The target is D-lactate dehydrogenase (cytochrome) from Onchocercidae.

Target sequence: MSMDKIVEVNMGDFNCTVEPGVTHETLNQHLHTTGLWFPGDLGADASICGMAATNASGSNSARYGTMAQNVLNLEVVLSNGNVMYTAGKDRRPRKSAAGYNLTKLFVGSKGTLGVITQTAVRLYARPAVCSVAVCPFRTVDKAIEAVVATLQCSVPIAKIEFLDAATVAACNRYSKLTLVESPTLFLEFHGNSEAEVAEQASLVEEIFASNDGREFNWCHAPEEQKKIWSSLHSVYYAILSEKNNVKGFTIHFSLPTSALAKAVSETRKDIDESGIFGALVGHVGDGSFHCIFLVDDSNQDEMKMIRELSDRIVKRTLASGGSCTDEHGIGISKRKYLENEYGEVAVNTMIAIKKALDPKGIMNPNELFTKN

Starting minibinder: MSFPDRLAEYSEKIRSMSLDELMDFLDTLPDDDEGRNMRVLLLSNWYQRNWEIDPYGYAEIFRRLR

This is the structural model for those sequences.
């Protein structure tokens, strides 16, 4: 019997509960006639429980928050065979002031503390109006300054995505687009009326113009909107297609809003000076970026260069109060990343929790605390 | 014969199995709540060994679970 059921939809309380076989697309198809939806990234058929386990941060997080902000309860199978409900069985609290927040502990736990078998999530009313725009910039600096200003004005923008010039060029070739090959912001606005969207768009246009942004290229047709977002969801493949006989090595970094422009600009400059191909892509609405290096992993000089670049990205990010993760195995110890970010005492506390819940070390033992 | 001891033993046993072999093995477990929980944990342990935990493959493997 497959674990693919939509267990419950509470339209009046704006929540639903799903098993691990339920995807973002399957859920929203099921909700089609309700006027509700679960906002998330539309480019991949992601499991809702899987998104909870990894604390996935989709392109919509600027307006709708992260998984951590949208998960109400989890059913978890623990390594001792017991089933636990992090907010209590059959409960969907928006807030609780009692006890430890077990729900937040298990969101992002990546199977190290147990296996998530049901996720209760918050739902939202579907926006009546959706508009998409593309805005090229001359420089990375100005594009990211425009992002910072937009976020600081508290514009409730649904999506704001960044591609550097090299990535835009790759997308043009791979996805058959005709975008201006320069640093580019991709925007989506949601509202309950055309007037509400126009008000958001007008403010963002003013902000972008003040930061040397070009005129918005509006995507009016739904098919055009779909092509833009599907192209961005294929961006990793577009980048990989730029060189033969290489692997992609990715570092993810996230920064406080005030630190974004300087850190991203210094990183772009550092990559340019190295001679290594490195693309910058960002869900800039939540301050997160990926740097994707293309190198021949048998070339020891290039591998050394990307380790040095990655070390500098880590230093820059941590000095600004941000965080980094190694998503595609550059060879940096996962435990060393955690210790650099949180300090040894906090990491030892995480290890103590892990030992209490998984004393035999069976559950995803190499994910968080492996020394290399 | 505790649940964690059996989980550890089975997790080692499934290490070299293909997905089809794994599903056949999981079908031999009891059709009760304890068996369901064991299947869930073993499938997750097998998946993480072969792929990183991520949201995309998670749905596919759990759709196969009994």
């Amino acid at each position: 019997m497959s674990m693919d059921k939509i267990v419950e939809v509470n339209m009046g309380d704006f929540n639903c509960t799903v098993e691990p076989g339920v995807t973002h697309e399957t859920l929203n198809q099921h909700l089609h006639t309700t006027g509700l939806w679960f906002p998330g990234d539309l480019g991949a058929d992601a499991s809702i429980c899987g998104m909870a386990a990894t604390n996935a941060s989709g392109s919509n997080s600027a307006r709708y928050g992260t998984m951590a902000q949208n998960v109400l309860n989890l059913e978890v199978v623990l390594s001792n065979g017991n089933v636990m409900y992090t907010a209590g069985k059959d409960r969907r609290p928006r807030k609780s002031a009692a006890g430890y927040n077990l729900t937040k502990l298990f969101v992002g736990s990546k199977g190290t503390l147990g296996v998530i078998t049901q996720t209760a999530v918050r739902l939202y009313a579907r926006p009546a109006v959706c508009s998409v725009a593309v805005c090229p910039f001359r420089t990375v600096d100005k594009a990211i300054e425009a992002v910072v200003a937009t976020l600081q004005c508290s514009v409730p923008i649904a999506k704001i995505e960044f591609l550097d010039a090299a990535t835009v060029a790759a997308c043009n070739r791979y996805s058959k687009l005709t975008l201006v090959e320069s640093p580019t912001l991709f925007l989506e606005f949601h509202g309950n009326s055309e007037a509400e969207v126009a008000e958001q768009a007008s403010l963002v246009e003013e902000i972008f113009a003040s930061n040397d942004g070009r005129e918005f290229n509006w995507c009016h047709a739904p098919e055009e909107q779909k092509k833009i977002w599907s192209s961005l969801h294929s961006v990793y493949y577009a980048i990989l297609s730029e060189k033969n006989n290489v692997k992609g090595f990715t570092i993810h970094f996230s920064l406080p809003t005030s630190a974004l422009a300087k850190a991203v600009s210094e990183t772009r400059k550092d990559i340019d000076e190295s001679g290594i191909f490195g693309a910058l892509v960002g869900h800039v609405g939540d301050g997160s970026f990926h740097c994707i290096f293309l190198v021949d992993d048998s070339n020891q000089d290039e591998m050394k260069m990307i380790r040095e670049l990655s070390d500098r990205i880590v230093k820059r990010t941590l000095a600004s109060g941000g965080s980094c993760t190694d998503e595609h195995g550059i060879g940096i110890s996962k435990r060393k990343y955690l210790e650099n970010e949180y300090g040894e005492v906090a990491v030892n506390t995480m290890i103590a929790i892990k030992k209490a819940l998984d004393p035999k070390g069976i559950m995803n033992p190499n994910e968080l605390f492996t020394k290399n | 014969m505790s649940f964690p001891d059996r989980l550890a033993e089975y997790s080692e046993k499934i290490r070299s199995m293909s997905l089809d072999e794994l599903m056949d093995f999981l079908d031999t477990l009891p059709d009760d709540d304890e068996g369901r929980n064991m299947r869930v944990l073993l499938l997750s342990n097998w998946y993480q060994r072969n792929w990183e935990i991520d949201p995309y493959g998670y749905a596919e493997i759990f759709r196969r679970l009994r």

All structures and outcomes here are computed rather than measured, so real binding may differ.

What happens with D5G in the binder's first helix and L41R in its third?

Result: Predicted affinity falls sharply, and no reliable pose emerges. Originally, Asp5 forms a salt bridge with target Lys360, while Leu41 sits among target Val77, Leu78, Val115 and Met363. Putting a charge into that nonpolar patch probably hurts, although the lost bridge may contribute. The starting design remains the incumbent.

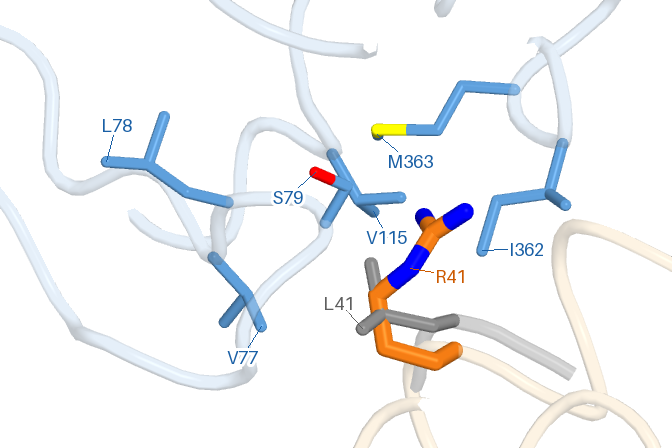
L41R near target Val77, Val115 and Met363, with the old side chain gray, the new one orange and target residues blue. Only one of the repeated predictions is pictured each time, with dashes for its possible hydrogen bonds; the discussion ignores those that don't recur across predictions.

How does a candidate fare with P4Y in helix 1 and Y58H in helix 4?

Result: Predicted affinity holds level, so neither replacement is kept. Tyr4 reaches further than proline, hydrogen bonding to target Asp358 and the Lys360 backbone. His58 keeps target Gly50 but gives up Pro20, Ser47 and Cys49. The two effects may cancel.

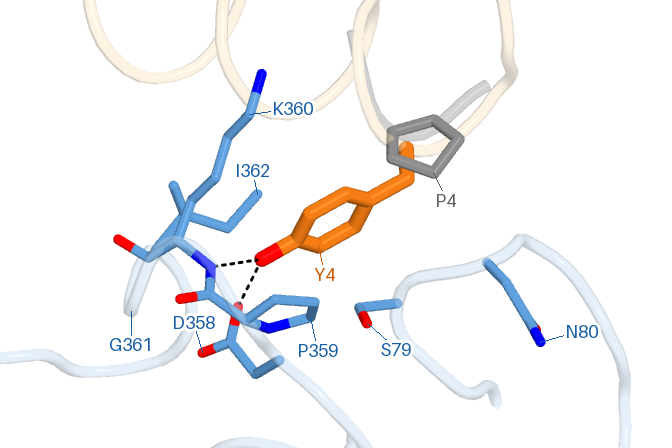
P4Y beside target Asp358, Pro359 and Lys360.

What about A8E and F62M, in the same two helices?

Result: The calculation has no real preference, and the incumbent stays. Glu8 adds a salt bridge to target Lys360, while Met62 retains target Pro20 but loses the ring's contact with Met3. The new charge pair might offset poorer packing.

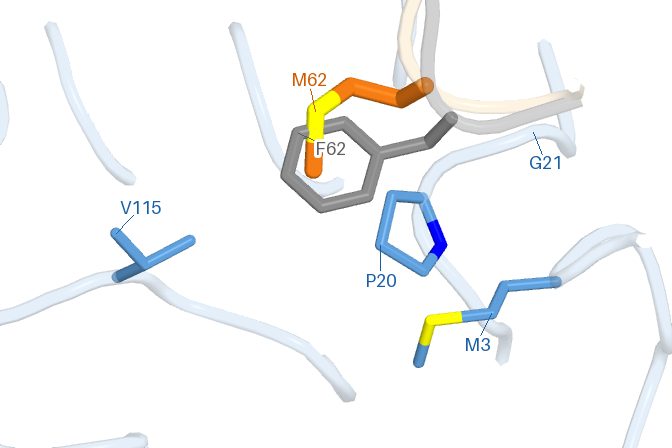
F62M with target Met3 and Pro20.

Suppose Q48N shortens an amide in helix 3 while I53F puts a ring in the following loop?

Result: This is a predicted gain, and the candidate becomes the incumbent. Where isoleucine touches only target Lys110, Phe53 also covers target Ala53 and Thr54. Asn48 still meets target Asn364 but loses the hydrogen bond to its backbone. Broader aromatic packing is a plausible cause, though neither replacement is tested alone.

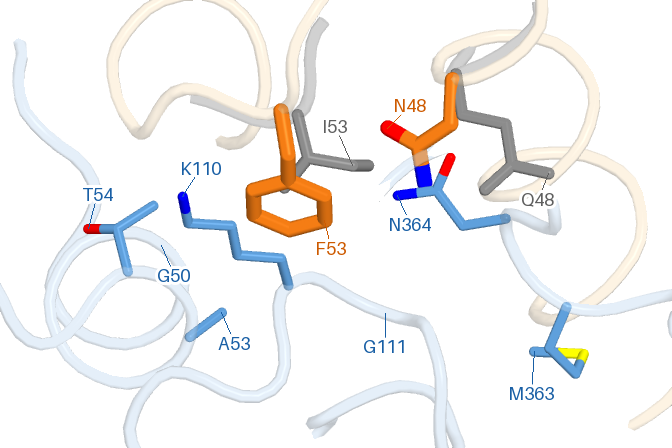
I53F and Q48N near target Ala53, Thr54, Lys110 and Asn364.

What follows from L7M in helix 1 and D54N in the loop?

Result: Predicted affinity is essentially unchanged, and both are set aside. Met7 keeps leucine's contact with target Ile362 but not Ser79. Binder position 54 has no lasting partner either way, which may be why its charge seems dispensable.

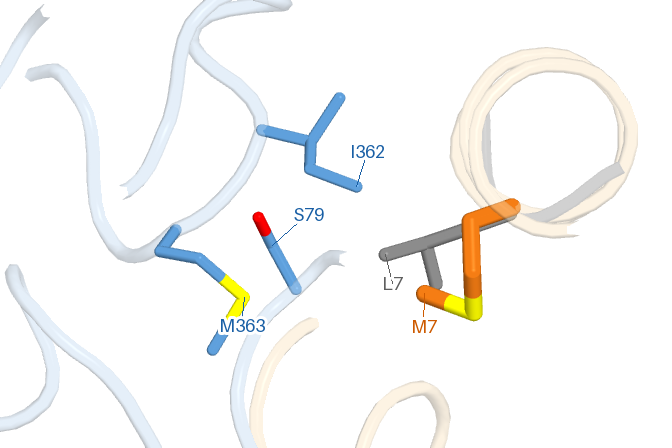
L7M beside target Ser79 and Ile362.

How does the calculation judge two loop replacements, E52A and Y56Q?

Result: It finds a near tie, leaving the incumbent in place. Ala52 cannot make glutamate's salt bridge with target Lys334. Gln56 trades target Leu42 for Ala44 and keeps Ala46. Neither the bridge nor the ring appears essential.

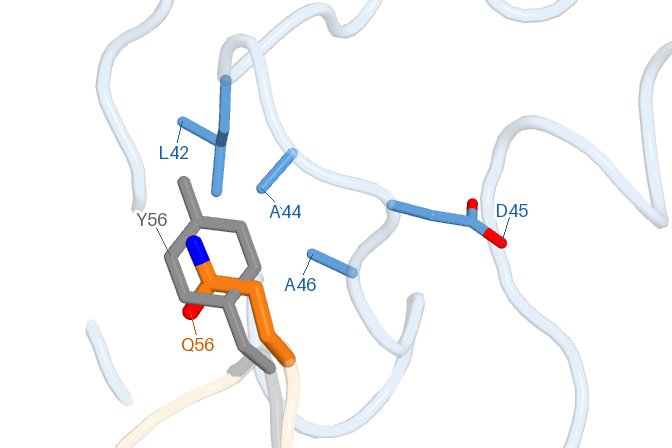
Y56Q with target Leu42, Ala44 and Ala46.

Which way does the prediction move with D54H in the loop and F62T in helix 4?

Result: Predicted affinity falls, and the candidate is dropped. His54 only grazes target His328. Thr62 hydrogen bonds to the target's Pro20 backbone, but loses both the packing and the backbone hydrogen bond that Phe62 has with target Met3. Binder Leu65 also loses its bond to target Ser2, suggesting that the binder's tail loosens.

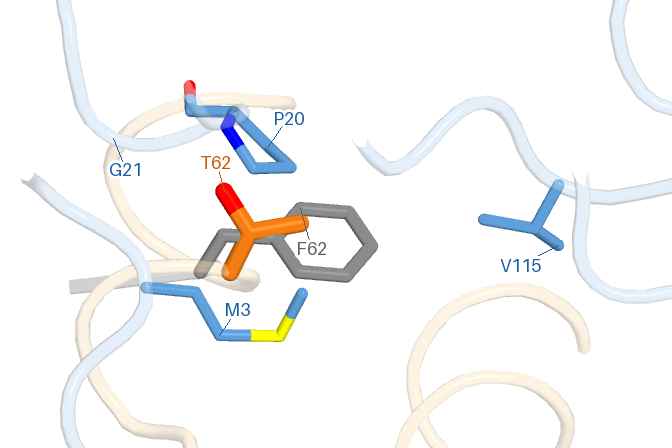
F62T near target Met3 and Pro20.

What if V40A and L43A trim two side chains in helix 3?

Result: The pair is favored by the calculation and joins the incumbent. Val40 touches target Met3, Val77, Val115 and Thr117, whereas Ala40 reaches only Met3. Binder position 43 has no persistent contact before or after. The contacts do not explain the gain; alanine's preference for helices is one possibility.

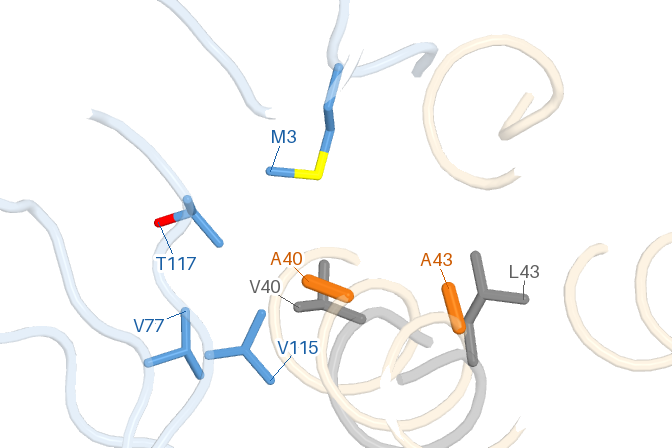
V40A and L43A with target Met3, Val77, Val115 and Thr117.

What comes of D32T and D33E, where a loop enters helix 3?

Result: There is no clear predicted gain or loss, and neither is retained. Both positions lack stable target contacts throughout, so removing one acid and lengthening another presumably goes unfelt at the interface.

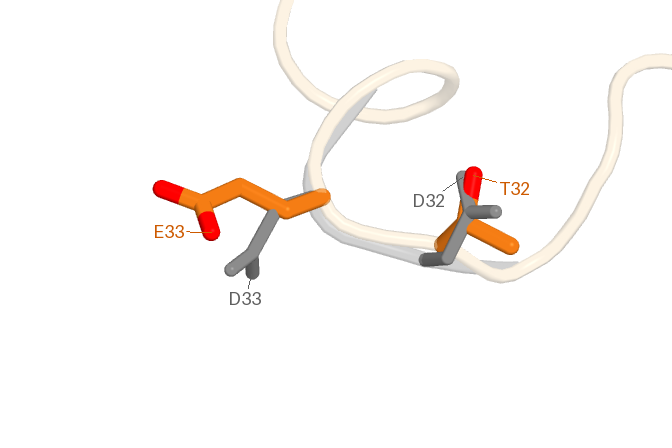
D32T and D33E, with no target residue near enough to draw.

Further along helix 3, how do N37R and S44V fare?

Result: They are disfavored by the calculation and discarded. Arg37 preserves asparagine's contact with target Val77 and its hydrogen bond to the Gly81 backbone, and adds Val83. Val44, like serine, rests against target Val115. Binder Phe53 slips off target Gly50, but the contacts offer no clear explanation.

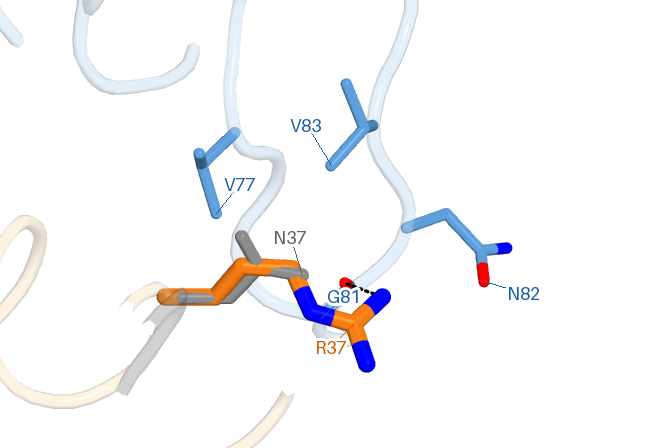
N37R beside target Val77, Gly81 and Val83.

And S44G, together with L65H in the binder's tail?

Result: A predicted loss leaves the incumbent standing. Gly44 scarcely reaches target Val115, and His65 loses leucine's packing against target Met3 and its backbone bond to Ser2. Binder Phe53 also sheds several contacts. A more flexible helix or a released tail could be responsible.

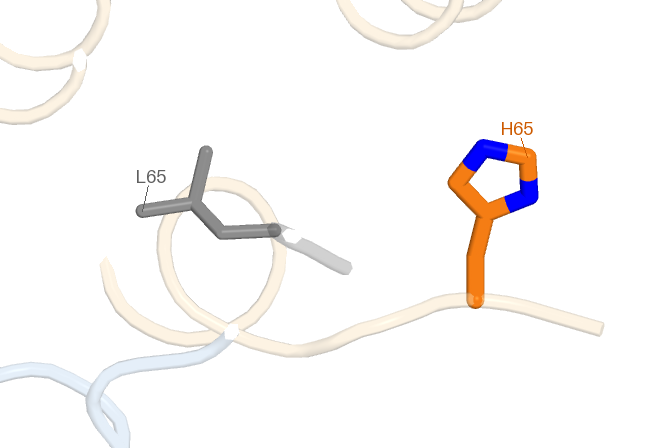
L65H, with the old binder overlaid on the new pose and no target residue within drawing range.

What do W51R and P55S do to the loop after helix 3?

Result: Predicted affinity barely moves, so the incumbent continues. Tryptophan's contact with target Asn366 gives way to arginine brushing Glu367. Ser55 exchanges target Ala46 for Met51 but keeps the backbone hydrogen bond to Ser47. That bond needs no particular side chain, which may explain the tolerance.

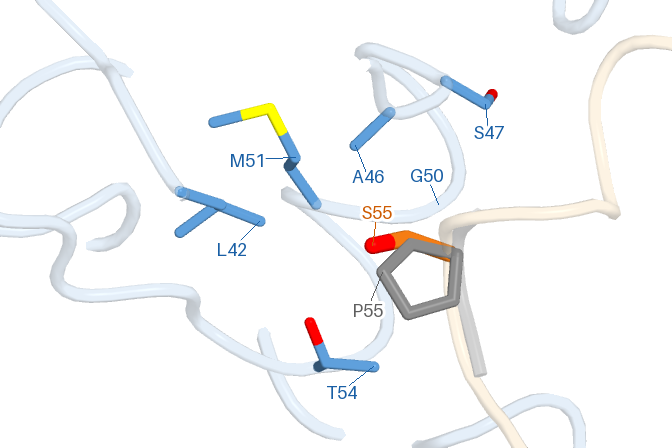
P55S among target Ala46, Ser47, Gly50 and Met51.

What if S44E and W51K introduce charges into helix 3 and that loop?

Result: The calculation is indifferent, and neither is adopted. Glu44 extends beyond target Val115 to Gly111 and Met363, while Lys51 loses target Asn366. Binder Phe53 leaves target Gly50, Ala53 and Thr54. Glutamate's longer reach may compensate for these losses.

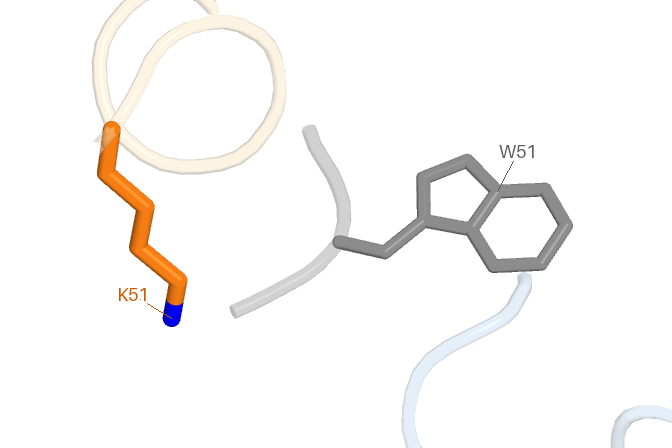
W51K, with the old binder superimposed on the new pose and no target residue close enough to show.

How does F62M fare when its partner is L65K in the tail?

Result: The predicted loss is large, and the candidate is rejected. Met62 keeps its backbone bond to target Met3 but not the packing. Lys65 lets go of target Ser2 and Met3, and binder Arg66 loses its bond to target Met1. Since F62M is tolerated alongside A8E, the cost may come from lysine, or from removing two nonpolar partners of Met3 at once.

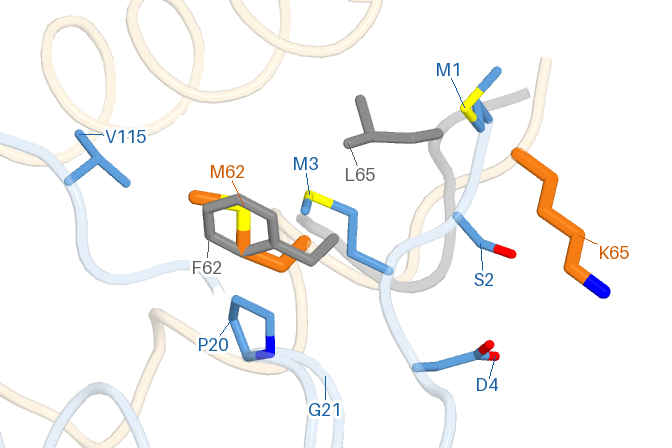
F62M and L65K with target Met1, Ser2, Met3 and Pro20.

What about F62L in helix 4, paired with E52H in the loop?

Result: This candidate is strongly disfavored by the calculation and goes no further. His52, like glutamate, makes only glancing contacts. Leu62 retains target Pro20 but loses both interactions with Met3, which binder Ala40 also leaves. Nonpolar character alone may not substitute for the ring, although E52H could share the blame.

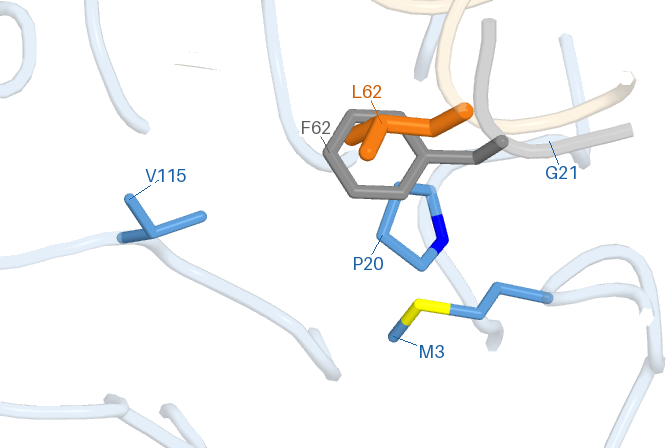
F62L near target Met3 and Pro20.

What happens when N48Y and F53W enlarge side chains in helix 3 and the loop?

Result: Predicted affinity stays about level, and the incumbent is retained. Trp53 loses phenylalanine's whole contact patch. Tyr48, however, lies against target Lys110, Gly111 and Asn364, where asparagine merely skims Asn364, and binder Asn45 gains hydrogen bonds to the target backbone. One ring may be taking over part of the other's role.

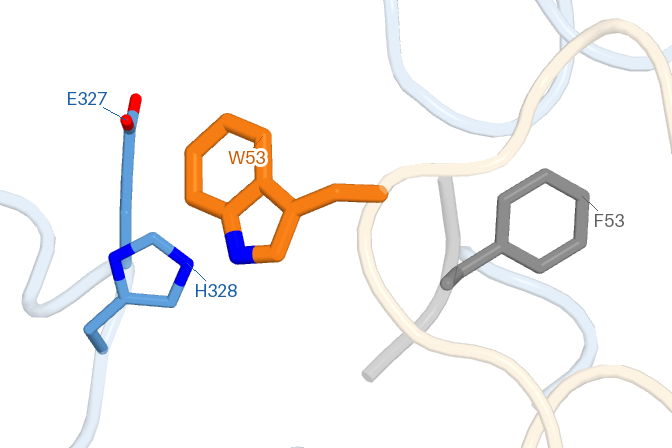
F53W near target Glu327 and His328, with the old binder overlaid on the new pose.

The best design by prediction carries V40A, L43A, Q48N and I53F: MSFPDRLAEYSEKIRSMSLDELMDFLDTLPDDDEGRNMRALLASNWYNRNWEFDPYGYAEIFRRLR

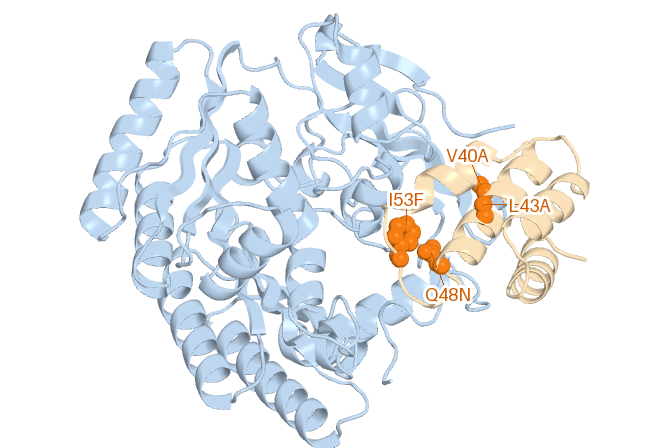
The final complex, with the target pale blue, the binder pale orange and the replaced side chains as orange spheres.

What, then, does this target want? The predictions favor keeping nonpolar Leu41 against the target's Val77, Leu78, Val115 and Met363, with small alanines at binder positions 40 and 43. They favor Phe53, paired with Asn48, over target Ala53, Thr54 and Lys110, and they favor Phe62 and Leu65 around target Met3, where backbone hydrogen bonds also secure the tail. The best design retains Asp5's salt bridge to target Lys360 as well.

Binder positions 32, 33, 51, 55 and 56 appear more forgiving. The calculations argue against a charge at 41, polar residues at 65, smaller side chains at 62 in most pairings, and possibly glycine or valine at 44. Because every replacement comes with a partner, each of these preferences remains an inference.